# Antibody edits at an acidic patch of rubredoxin

The starting design is an antibody Fv that sits across a loop and the neighbouring helices of rubredoxin from Nostoc sp.

Target: MSEQAVENTVLDRFECRSCGYVYEPEKGDNKHDIAPETPFAELPINWRCPVCTAKKAAFTNIGPAGTASGFRENLGYGLGVNKLTPAQKNILIFGALALGFLFFISLYGLQ

Starting design: VH: QITLKESGPTLVKPTQTLTLTCTFSGFSLSESDMRISWIRQPPGKALEWLALIYWTGFTRNNPSLKSRLTVTKDTSKNQVVLTMTNMDPVDTATYYCARSIRYKGFDYWGQGTLVTVSS VL: DIQMTQSPSSLSTSVGDRVTITCRASQGIGKFVAWYQQKPGKAPKLLIYEAKNPQSGVASRFSGSGSGTDFTFTISSLQPEDVATYFCQQNYKSPYTFGQGTKLEIK

Backbone model:
């Protein structure tokens, strides 16, 4: 990254890790009365994702406009899940949780 | 005590470049969410915002003045510098630097410096 | 650009009177307006920010209200030291713009 790209970090976009909503400083967040041109760092500590209500801490810096989303960039890491649609990813996640829960229950059931 | 002071030439000829320095104390531009803006007021007229610089060094210019404006900072000297090219008599105004936090407006202003543009 | 239209342009009234100055934005700006006082030869002084919040050290007679496009600045009881020009400013979106000002005088 050039020094100019680093100096422009004040208006970097942030992505909700929970739902993929992208906070864009140039647009702000009208739902929470956040004016345009508000850096993510200046959002109130109690600000929540306008889509899924996740906490501010659940957001990850994904750089300036035009940079690929970290949410999308991470889809393929590991088991080749990067080609899955959001619906397919949700099924995989809930399926794994369901299997984990059933496994856990089977362990206590053998007690 | 928070203070700001503008310094630079008071008389500039048309087509010349104006360079003004804002020297401030009582706060640091390298910390947190501070911004310094340049604002001018022609005699008897409304204030006009010119540009701002963030603590990160990122700048925004009034699009009506486009590439005529450059704002830089020197954090070690607590200074912000405005450069304005191709001066014209209509640019005659009092020039202010002012501090802000987002949404709070301009809470501290320098005393202003009158810049006259004439041949 | 967001235009700030201020009314009246000048006002002459008596000590103790209530003063009301209005400001209209050309588009919705939420609560993001500030009010300033400027005396001749001096820099502006911030009085009210976010439409209604007084700046530290500002006398209680100064107040503001409004949201969206219509904003009001009020001096509850005019004092001799309040003779000045007052103006609004939107800080919702750049370029940040100022009203033309209201020159306030004592009769």
């Amino acid at each position: 990254m050039s020094e100019q790209a680093v100096e422009n970090t004040v208006l970097d976009r942030f992505e909700c890790r929970s739902c993929g909503y992208v906070y864009e400083p140039e647009k702000g967040d009208n739902k929470h009365d956040i004016a345009p041109e508000t850096p993510f760092a200046e959002l109130p500590i109690n600000w929540r994702c306008p889509v899924c209500t996740a906490k501010k801490a659940a957001f990850t810096n994904i750089g300036p406009a035009g940079t690929a989303s970290g949410f999308r960039e991470n889809l393929g890491y590991g088991l080749g899940v990067n080609k899955l649609t959001p619906a397919q990813k949700n099924i995989l996640i809930f399926g794994a949780l369901a299997l984990g829960f059933l496994f856990f229950i089977s362990l206590y059931g053998l007690q | 005590q928070i203070t700001l002071k503008e310094s630079g030439p008071t008389l500039v000829k048309p087509t010349q470049t104006l360079t003004l320095t804002c020297t401030f104390s009582g706060f640091s531009l390298s910390e947190s969410d501070m911004r310094i803006s340049w604002i001018r007021q022609p005699p008897g007229k409304a204030l006009e915002w010119l540009a701002l610089i963030y603590w990160t060094g990122f700048t925004r210019n009034n699009p009506s003045l486009k590439s005529r404006l450059t704002v830089t900072k020197d954090t070690s000297k607590n200074q912000v510098v405005l450069t304005m090219t191709n001066m014209d008599p209509v640019d005659t105004a009092t020039y202010y630097c002012a501090r802000s936090i987002r949404y709070k407006g301009f809470d501290y202003w320098g005393q202003g410096t009158l810049v006259t543009v004439s041949s | 650009d967001i235009q700030m239209t201020q009314s009246p342009s000048s006002l002459s009234t008596s000590v103790g009177d209530r003063v009301t100055i209005t400001c209209r934005a050309s588009q919705g700006i939420g609560k993001f307006v500030a009010w300033y006082q400027q005396k001749p030869g001096k820099a502006p002084k911030l009085l009210i920010y976010e439409a209604k919040n007084p700046q530290s050290g500002v006398a209680s007679r100064f107040s503001g209200s409004g949201s969206g496009t219509d904003f009001t600045f009020t001096i509850s009881s005019l004092q001799p030291e309040d003779v000045a020009t007052y103006f609004c400013q939107q800080n919702y979106k750049s370029p940040y713009t100022f009203g033309q000002g209201t020159k306030l005088e004592i009769k």

Numbering runs sequentially along each chain, and binder residues are labelled heavy or light. However plausible they look, the structures and binding effects here are computed predictions, not measurements.

Heavy Y54, W55, T56 and F58, all in CDR-H2, gather around the target's helical V10. Heavy R35 forms a salt bridge with target E42, and heavy R60 does the same with target E26 and E37. Light S94 and Y96 also hydrogen bond to E37. Along the same target loop, heavy R102 and Y103 bond to the backbone, while light F32 and Y92 rest against target A35.

## Heavy W55Y and heavy F58L

With heavy W55Y and F58L, predicted affinity rises slightly. Both CDR-H2 side chains shrink. The tyrosine keeps the tryptophan's contact with target V10 but gives up P39 and E42, while the leucine holds target V10 and L11 and adds N8. These contacts do not clearly explain the gain. This variant becomes the best design so far.

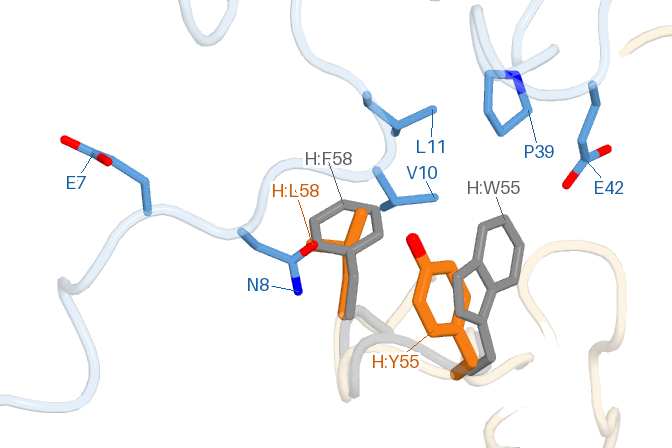
Heavy W55Y and F58L, with old side chains in gray and new ones in orange, beside target N8, V10, L11, P39 and E42 in blue. Dashes in these pictures mark polar contacts in a single prediction; the text counts only contacts that most of the models share.

## Heavy D33G and heavy L58F

Heavy D33G, together with the reversion L58F, improves the modelled interface greatly. In CDR-H1, the aspartate lies against target E42, which glycine hardly reaches. The restored phenylalanine covers target V10 and L11 and lets go of N8. Removing a negative charge beside a glutamate plausibly relieves repulsion, though the returning ring may share the credit. Both edits carry forward.

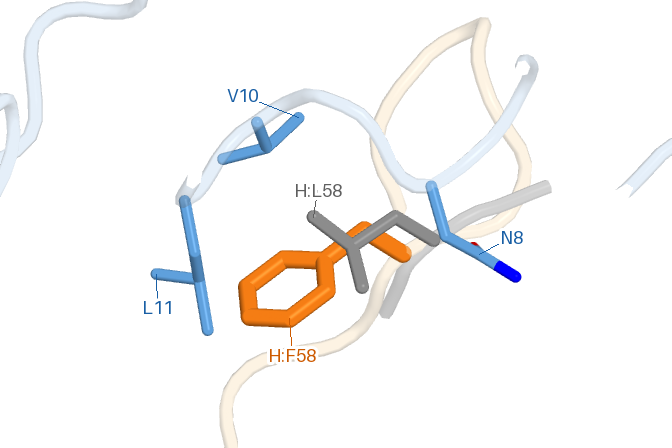
Heavy L58F with target N8, V10 and L11.

## Heavy S32L and light G30L

Adding heavy S32L and light G30L makes predicted affinity rise. Neither original residue has a lasting contact, but the CDR-H1 leucine meets target A41 and the CDR-L1 leucine meets target D33. Heavy Y55 also gains a hydrogen bond to target E42. The larger side chains probably bury more surface at the edges of the site. Both stay in the new best design so far.

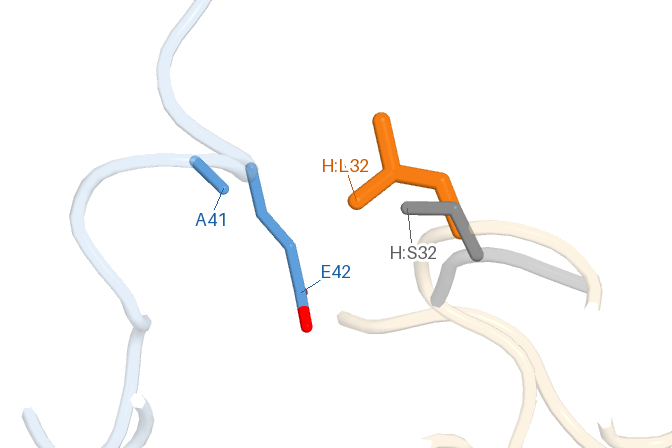
Heavy S32L beside target A41 and E42.

## Heavy F58L and light S94T

Predicted affinity falls with heavy F58L and light S94T. The leucine reaches the same target residues as the ring it replaces, E7, V10 and L11. In CDR-L3, threonine keeps serine's hydrogen bonds to target E37 and adds some packing there. The visible losses lie nearby: heavy Y54 leaves target V10, and heavy R60 loses its salt bridge to target E26. Even conservative edits seem able to unsettle their neighbours. Neither is kept.

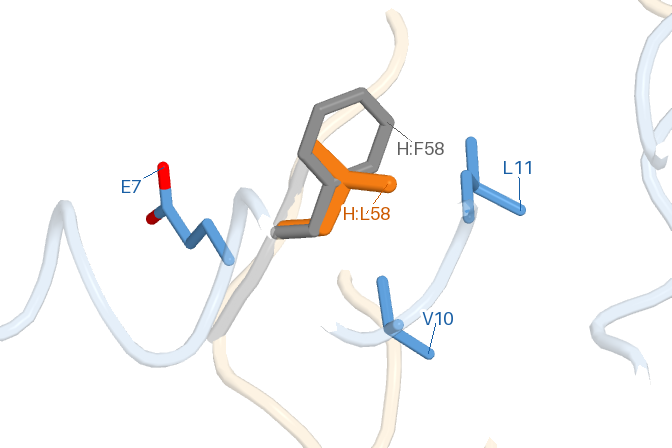
Heavy F58L near target E7, V10 and L11, with the old binder overlaid on the new pose.

## Heavy Y103T and light S94T

Pairing heavy Y103T with light S94T leaves predicted affinity essentially unchanged. The CDR-H3 tyrosine hydrogen bonds to target T38 and the backbone of A35, whereas threonine only grazes A35. Light T94 again adds packing against target E37, and heavy R102 trades its backbone bond at target P36 for one at E42. The gains may offset the losses, and the best design so far stays as it is.

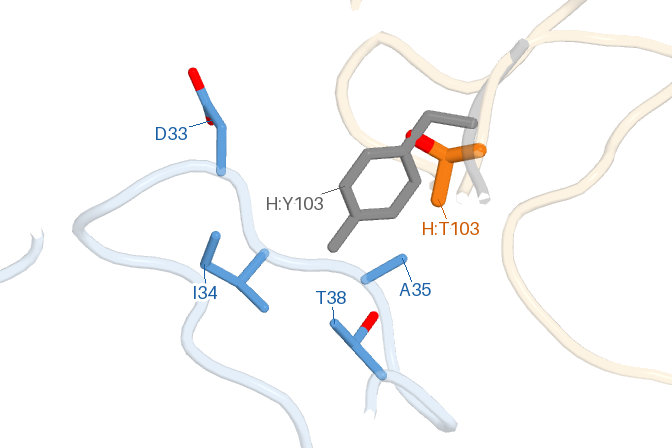
Heavy Y103T alongside target D33, I34, A35 and T38.

## Heavy T56F and heavy R102Y

When heavy T56F and R102Y go in together, the modelled interface deteriorates sharply. Threonine sits against target V6, E7 and V10, while phenylalanine drops V6 and extends to L11 and P39. In CDR-H3, tyrosine leans on target E42 in place of arginine's bond to the P36 backbone. Heavy Y54 loses target V10, and heavy Y55 loses target E42. The new rings may crowd out these neighbours, and a positive charge is gone from an acidic site. The variant is set aside.

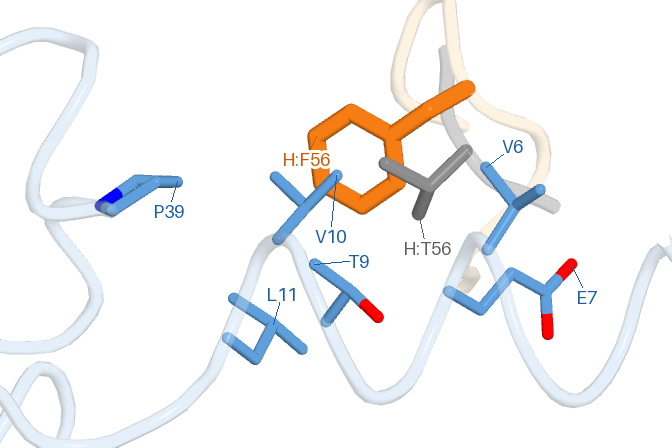
Heavy T56F among target V6, E7, V10, L11 and P39.

## Heavy Y54E and heavy F58Y

Heavy Y54E and F58Y lower predicted affinity. The original Y54 covers target V10 and P39 and bonds to the backbone of E37. Glutamate does none of this and puts a negative charge near target E42, whose salt bridge with heavy R35 disappears. The new tyrosine at heavy 58 retains target V10 and L11 but not E7. Repulsion and lost packing are likely contributors, and both edits are dropped.

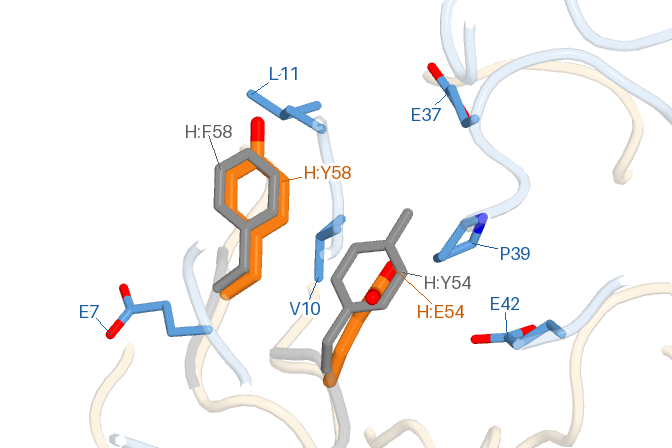
Heavy Y54E and F58Y with target V10, L11, E37, P39 and E42.

## Heavy R35K and heavy T56M

With heavy R35K and T56M, predicted affinity falls steeply. Lysine preserves the positive charge in CDR-H1, yet it finds no stable partner where arginine pairs with target E42. Methionine keeps target V6 and V10 but gives up E7, and heavy Y55 also comes away from target E42. Arginine's longer reach and forked tip may matter beyond its charge, although the methionine's share cannot be separated. Neither edit carries forward.

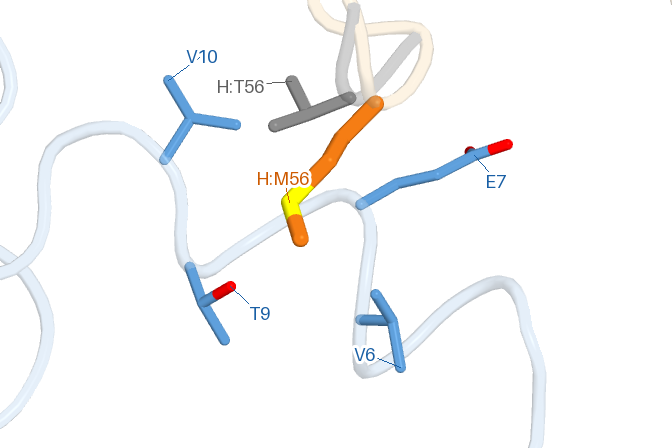
Heavy T56M next to target V6, E7, T9 and V10.

## Heavy R102H and light K93H

Two histidines, heavy R102H and light K93H, make the modelled interface deteriorate slightly. The heavy histidine bonds to and rests on target E42, replacing arginine's bond to the P36 backbone. In CDR-L3, lysine scarcely meets target E37, while histidine lies against both P36 and E37. Histidine is mostly neutral, so the added packing may not quite repay the loss of two positive charges. The best design so far is unchanged.

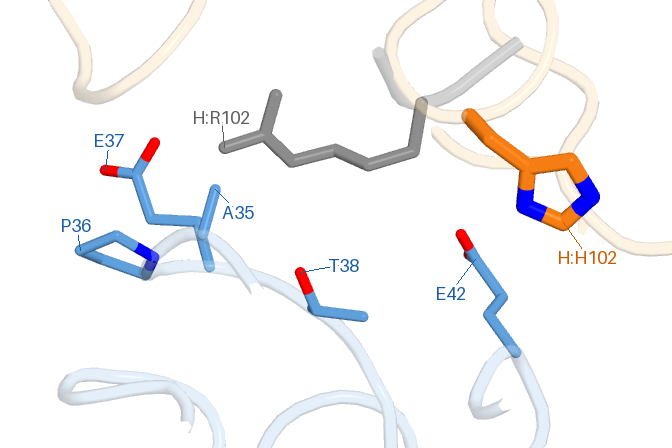
Heavy R102H near target P36, E37, T38 and E42.

## Heavy T56D and heavy R102N

In the variant with heavy T56D and R102N, predicted affinity falls. Aspartate stays against target V10 and exchanges packing on V6 and E7 for hydrogen bonds to the T9 side chain and the backbone of T9 and V10. Asparagine bonds to target E42 instead of the P36 backbone. New hydrogen bonds need not be a net gain, since polar groups must shed water to make them. Both edits also make the binder more negative, which probably suits this surface poorly. They are not retained.

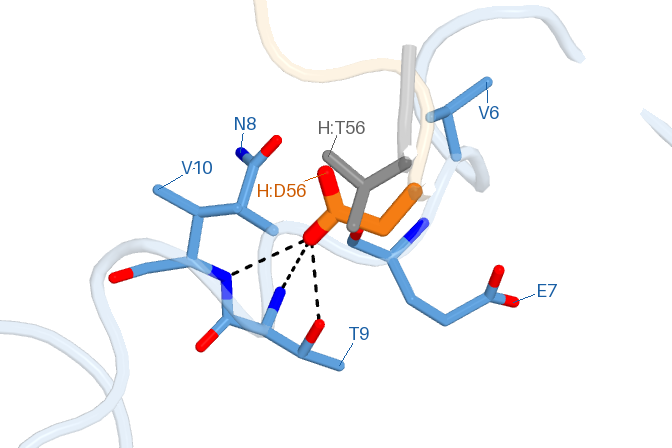
Heavy T56D against target V6, E7, T9 and V10.

## Heavy Y55I and light F32K

Heavy Y55I combined with light F32K causes the modelled interface to deteriorate. Isoleucine lacks the hydroxyl that tyrosine offers to target E42, and it only brushes V6. In CDR-L1, phenylalanine rests on target D33 and A35, while lysine keeps A35 and forms a salt bridge and a backbone hydrogen bond with D33. That pairing looks favorable, but it may be outweighed in CDR-H2, where heavy Y54 also loses target E37 and P39. The pair is discarded.

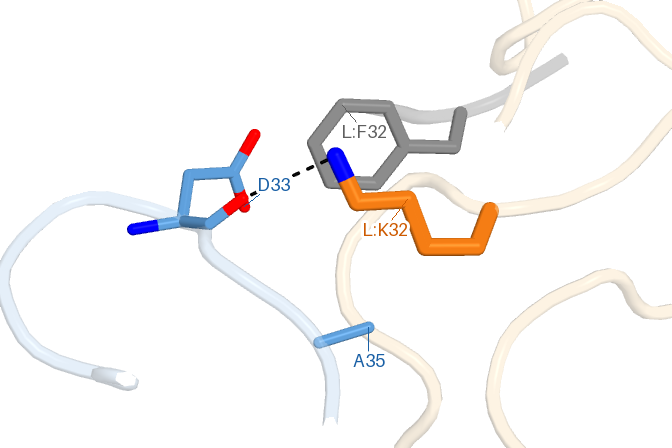
Light F32K facing target D33 and A35.

## Heavy F58L and heavy R102N

Putting heavy F58L with R102N brings a large fall in predicted affinity. Leucine holds target V10 and L11 but loses E7, and asparagine again swaps the bond to target P36 for one to E42. Meanwhile heavy Y55 parts from target E42, and heavy Y54 from target V10. A looser CDR-H2 fit may compound the missing charge. The best design so far keeps its phenylalanine and arginine.

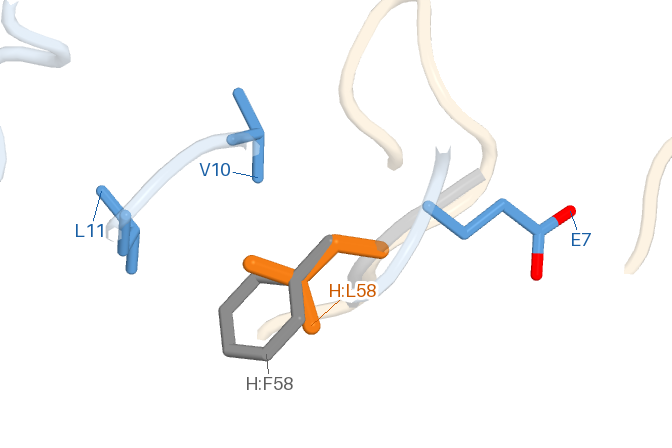
Heavy F58L beside target E7, V10 and L11.

## Heavy Y54R and heavy Y103T

With heavy Y54R and Y103T, the modelled interface deteriorates. Arginine preserves the packing on target V10 and P39 and replaces the backbone bond to E37 with a salt bridge to E42. However, heavy R35 and Y55 both lose their bonds to that glutamate, so the newcomer appears to displace existing partners. Threonine again forfeits the bonds to target A35 and T38. Neither edit is adopted.

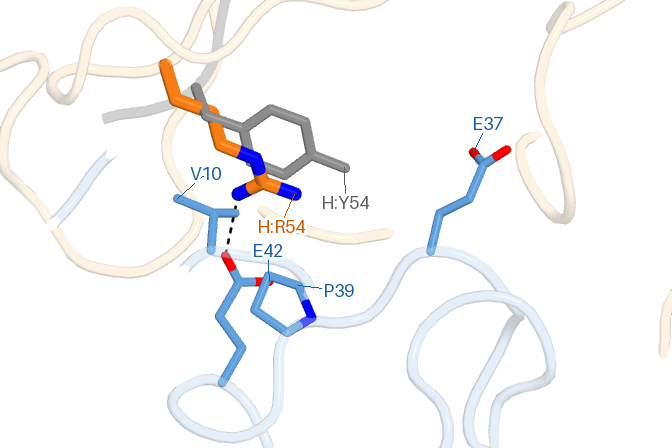
Heavy Y54R with target V10, E37, P39 and E42.

## Heavy F58Y and light F32L

Heavy F58Y and light F32L produce a slight fall in predicted affinity. Tyrosine matches phenylalanine's contacts with target E7, V10 and L11. The light leucine only skims target A35, where the ring covers both D33 and A35. Light L30 picks up contact with target A35, which may soften that loss, while heavy L32 slips off target A41. The best design so far stands.

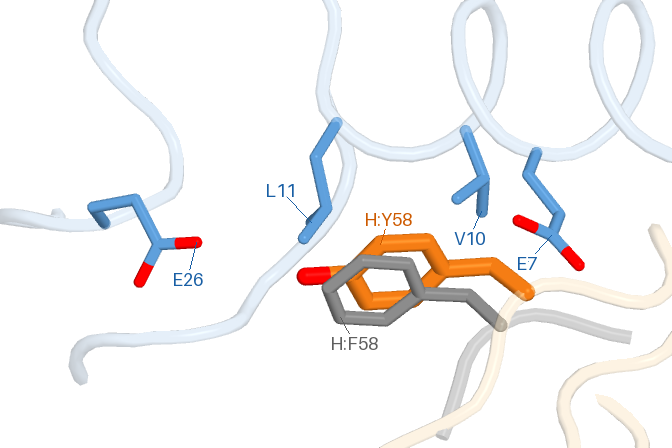
Heavy F58Y near target E7, V10, L11 and E26.

## Heavy R102F and light Y96P

After heavy R102F and light Y96P, the modelled interface deteriorates severely. Phenylalanine lies against target E42 and cannot supply arginine's bond to the P36 backbone. Proline removes the CDR-L3 tyrosine's hydrogen bond to target E37, and heavy R60 loses its salt bridge there too. Stripping partners from this glutamate is probably costly, and proline may also distort the loop. Both edits are left behind.

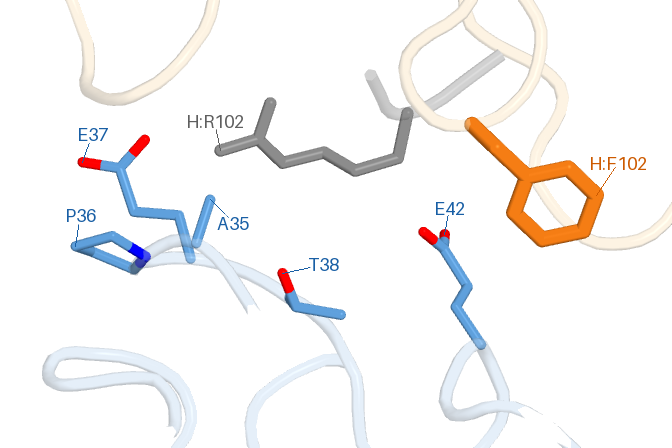
Heavy R102F alongside target P36, E37, T38 and E42.

## Heavy F58L and heavy R102K

When heavy F58L accompanies R102K, predicted affinity falls. Leucine still reaches target E7, V10 and L11. Lysine conserves the charge but bonds to the backbone of target E42 rather than P36. Heavy R60 loses its salt bridge to target E37, and heavy Y54 again leaves target V10. Keeping the same charge and hydrophobic character seems insufficient when the shapes change. This variant is not carried forward.

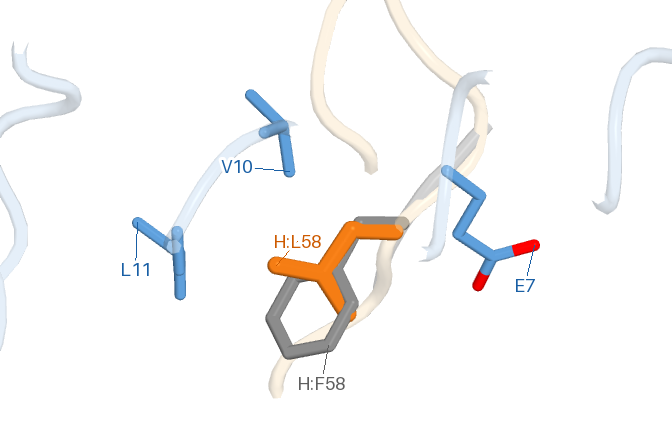
Heavy F58L against target E7, V10 and L11.

## The design with heavy S32L, D33G and W55Y and light G30L

The best design overall is the third variant, which carries heavy S32L, D33G and W55Y and light G30L, with heavy F58 restored. Its predicted affinity is far above that of the starting design, and its interface is modelled with moderate confidence.

Final design: VH: QITLKESGPTLVKPTQTLTLTCTFSGFSLSELGMRISWIRQPPGKALEWLALIYYTGFTRNNPSLKSRLTVTKDTSKNQVVLTMTNMDPVDTATYYCARSIRYKGFDYWGQGTLVTVSS VL: DIQMTQSPSSLSTSVGDRVTITCRASQGILKFVAWYQQKPGKAPKLLIYEAKNPQSGVASRFSGSGSGTDFTFTISSLQPEDVATYFCQQNYKSPYTFGQGTKLEIK

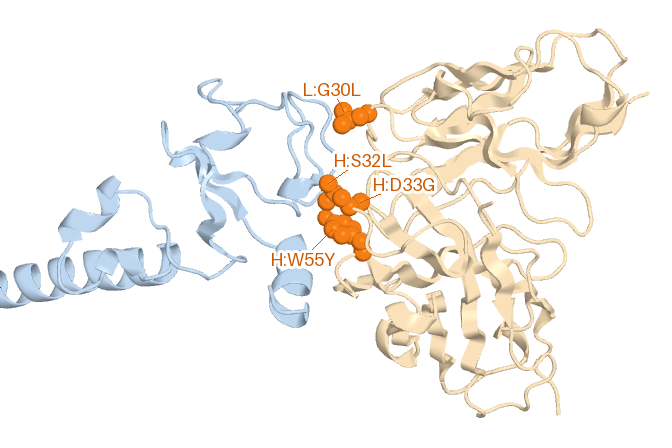
The whole final complex, with the target in pale blue, the binder in pale orange and the side chains that differ from the start as orange spheres.

## What this target wants from a binder

The predictions favor well-placed partners for two target glutamates. Target E42 is held by heavy R35 and Y55, and target E37 by heavy R60 with the hydroxyls of light S94 and Y96. Around target V10, the preferred arrangement is tyrosine at heavy 54, a compact threonine at heavy 56 and phenylalanine at heavy 58, although leucine there does appear in one slightly improved variant.

Along the target loop, the models favor arginine at heavy 102 and an aromatic ring at light 32, with light Y92 packing alongside. Heavy Y103 looks more replaceable, at least in company with light S94T. At the edges, leucines at heavy 32 and light 30 together add useful contact, and the best design has glycine in place of aspartate at heavy 33.

Because every variant pairs two edits, these preferences for single positions remain inferences. The predictions argue against acidic residues at heavy 33, 54 and 56, bulky ones at heavy 56, and proline at light 96. They also give little reward to a new salt bridge or hydrogen bond that arrives while target E37 or E42 loses its established partners.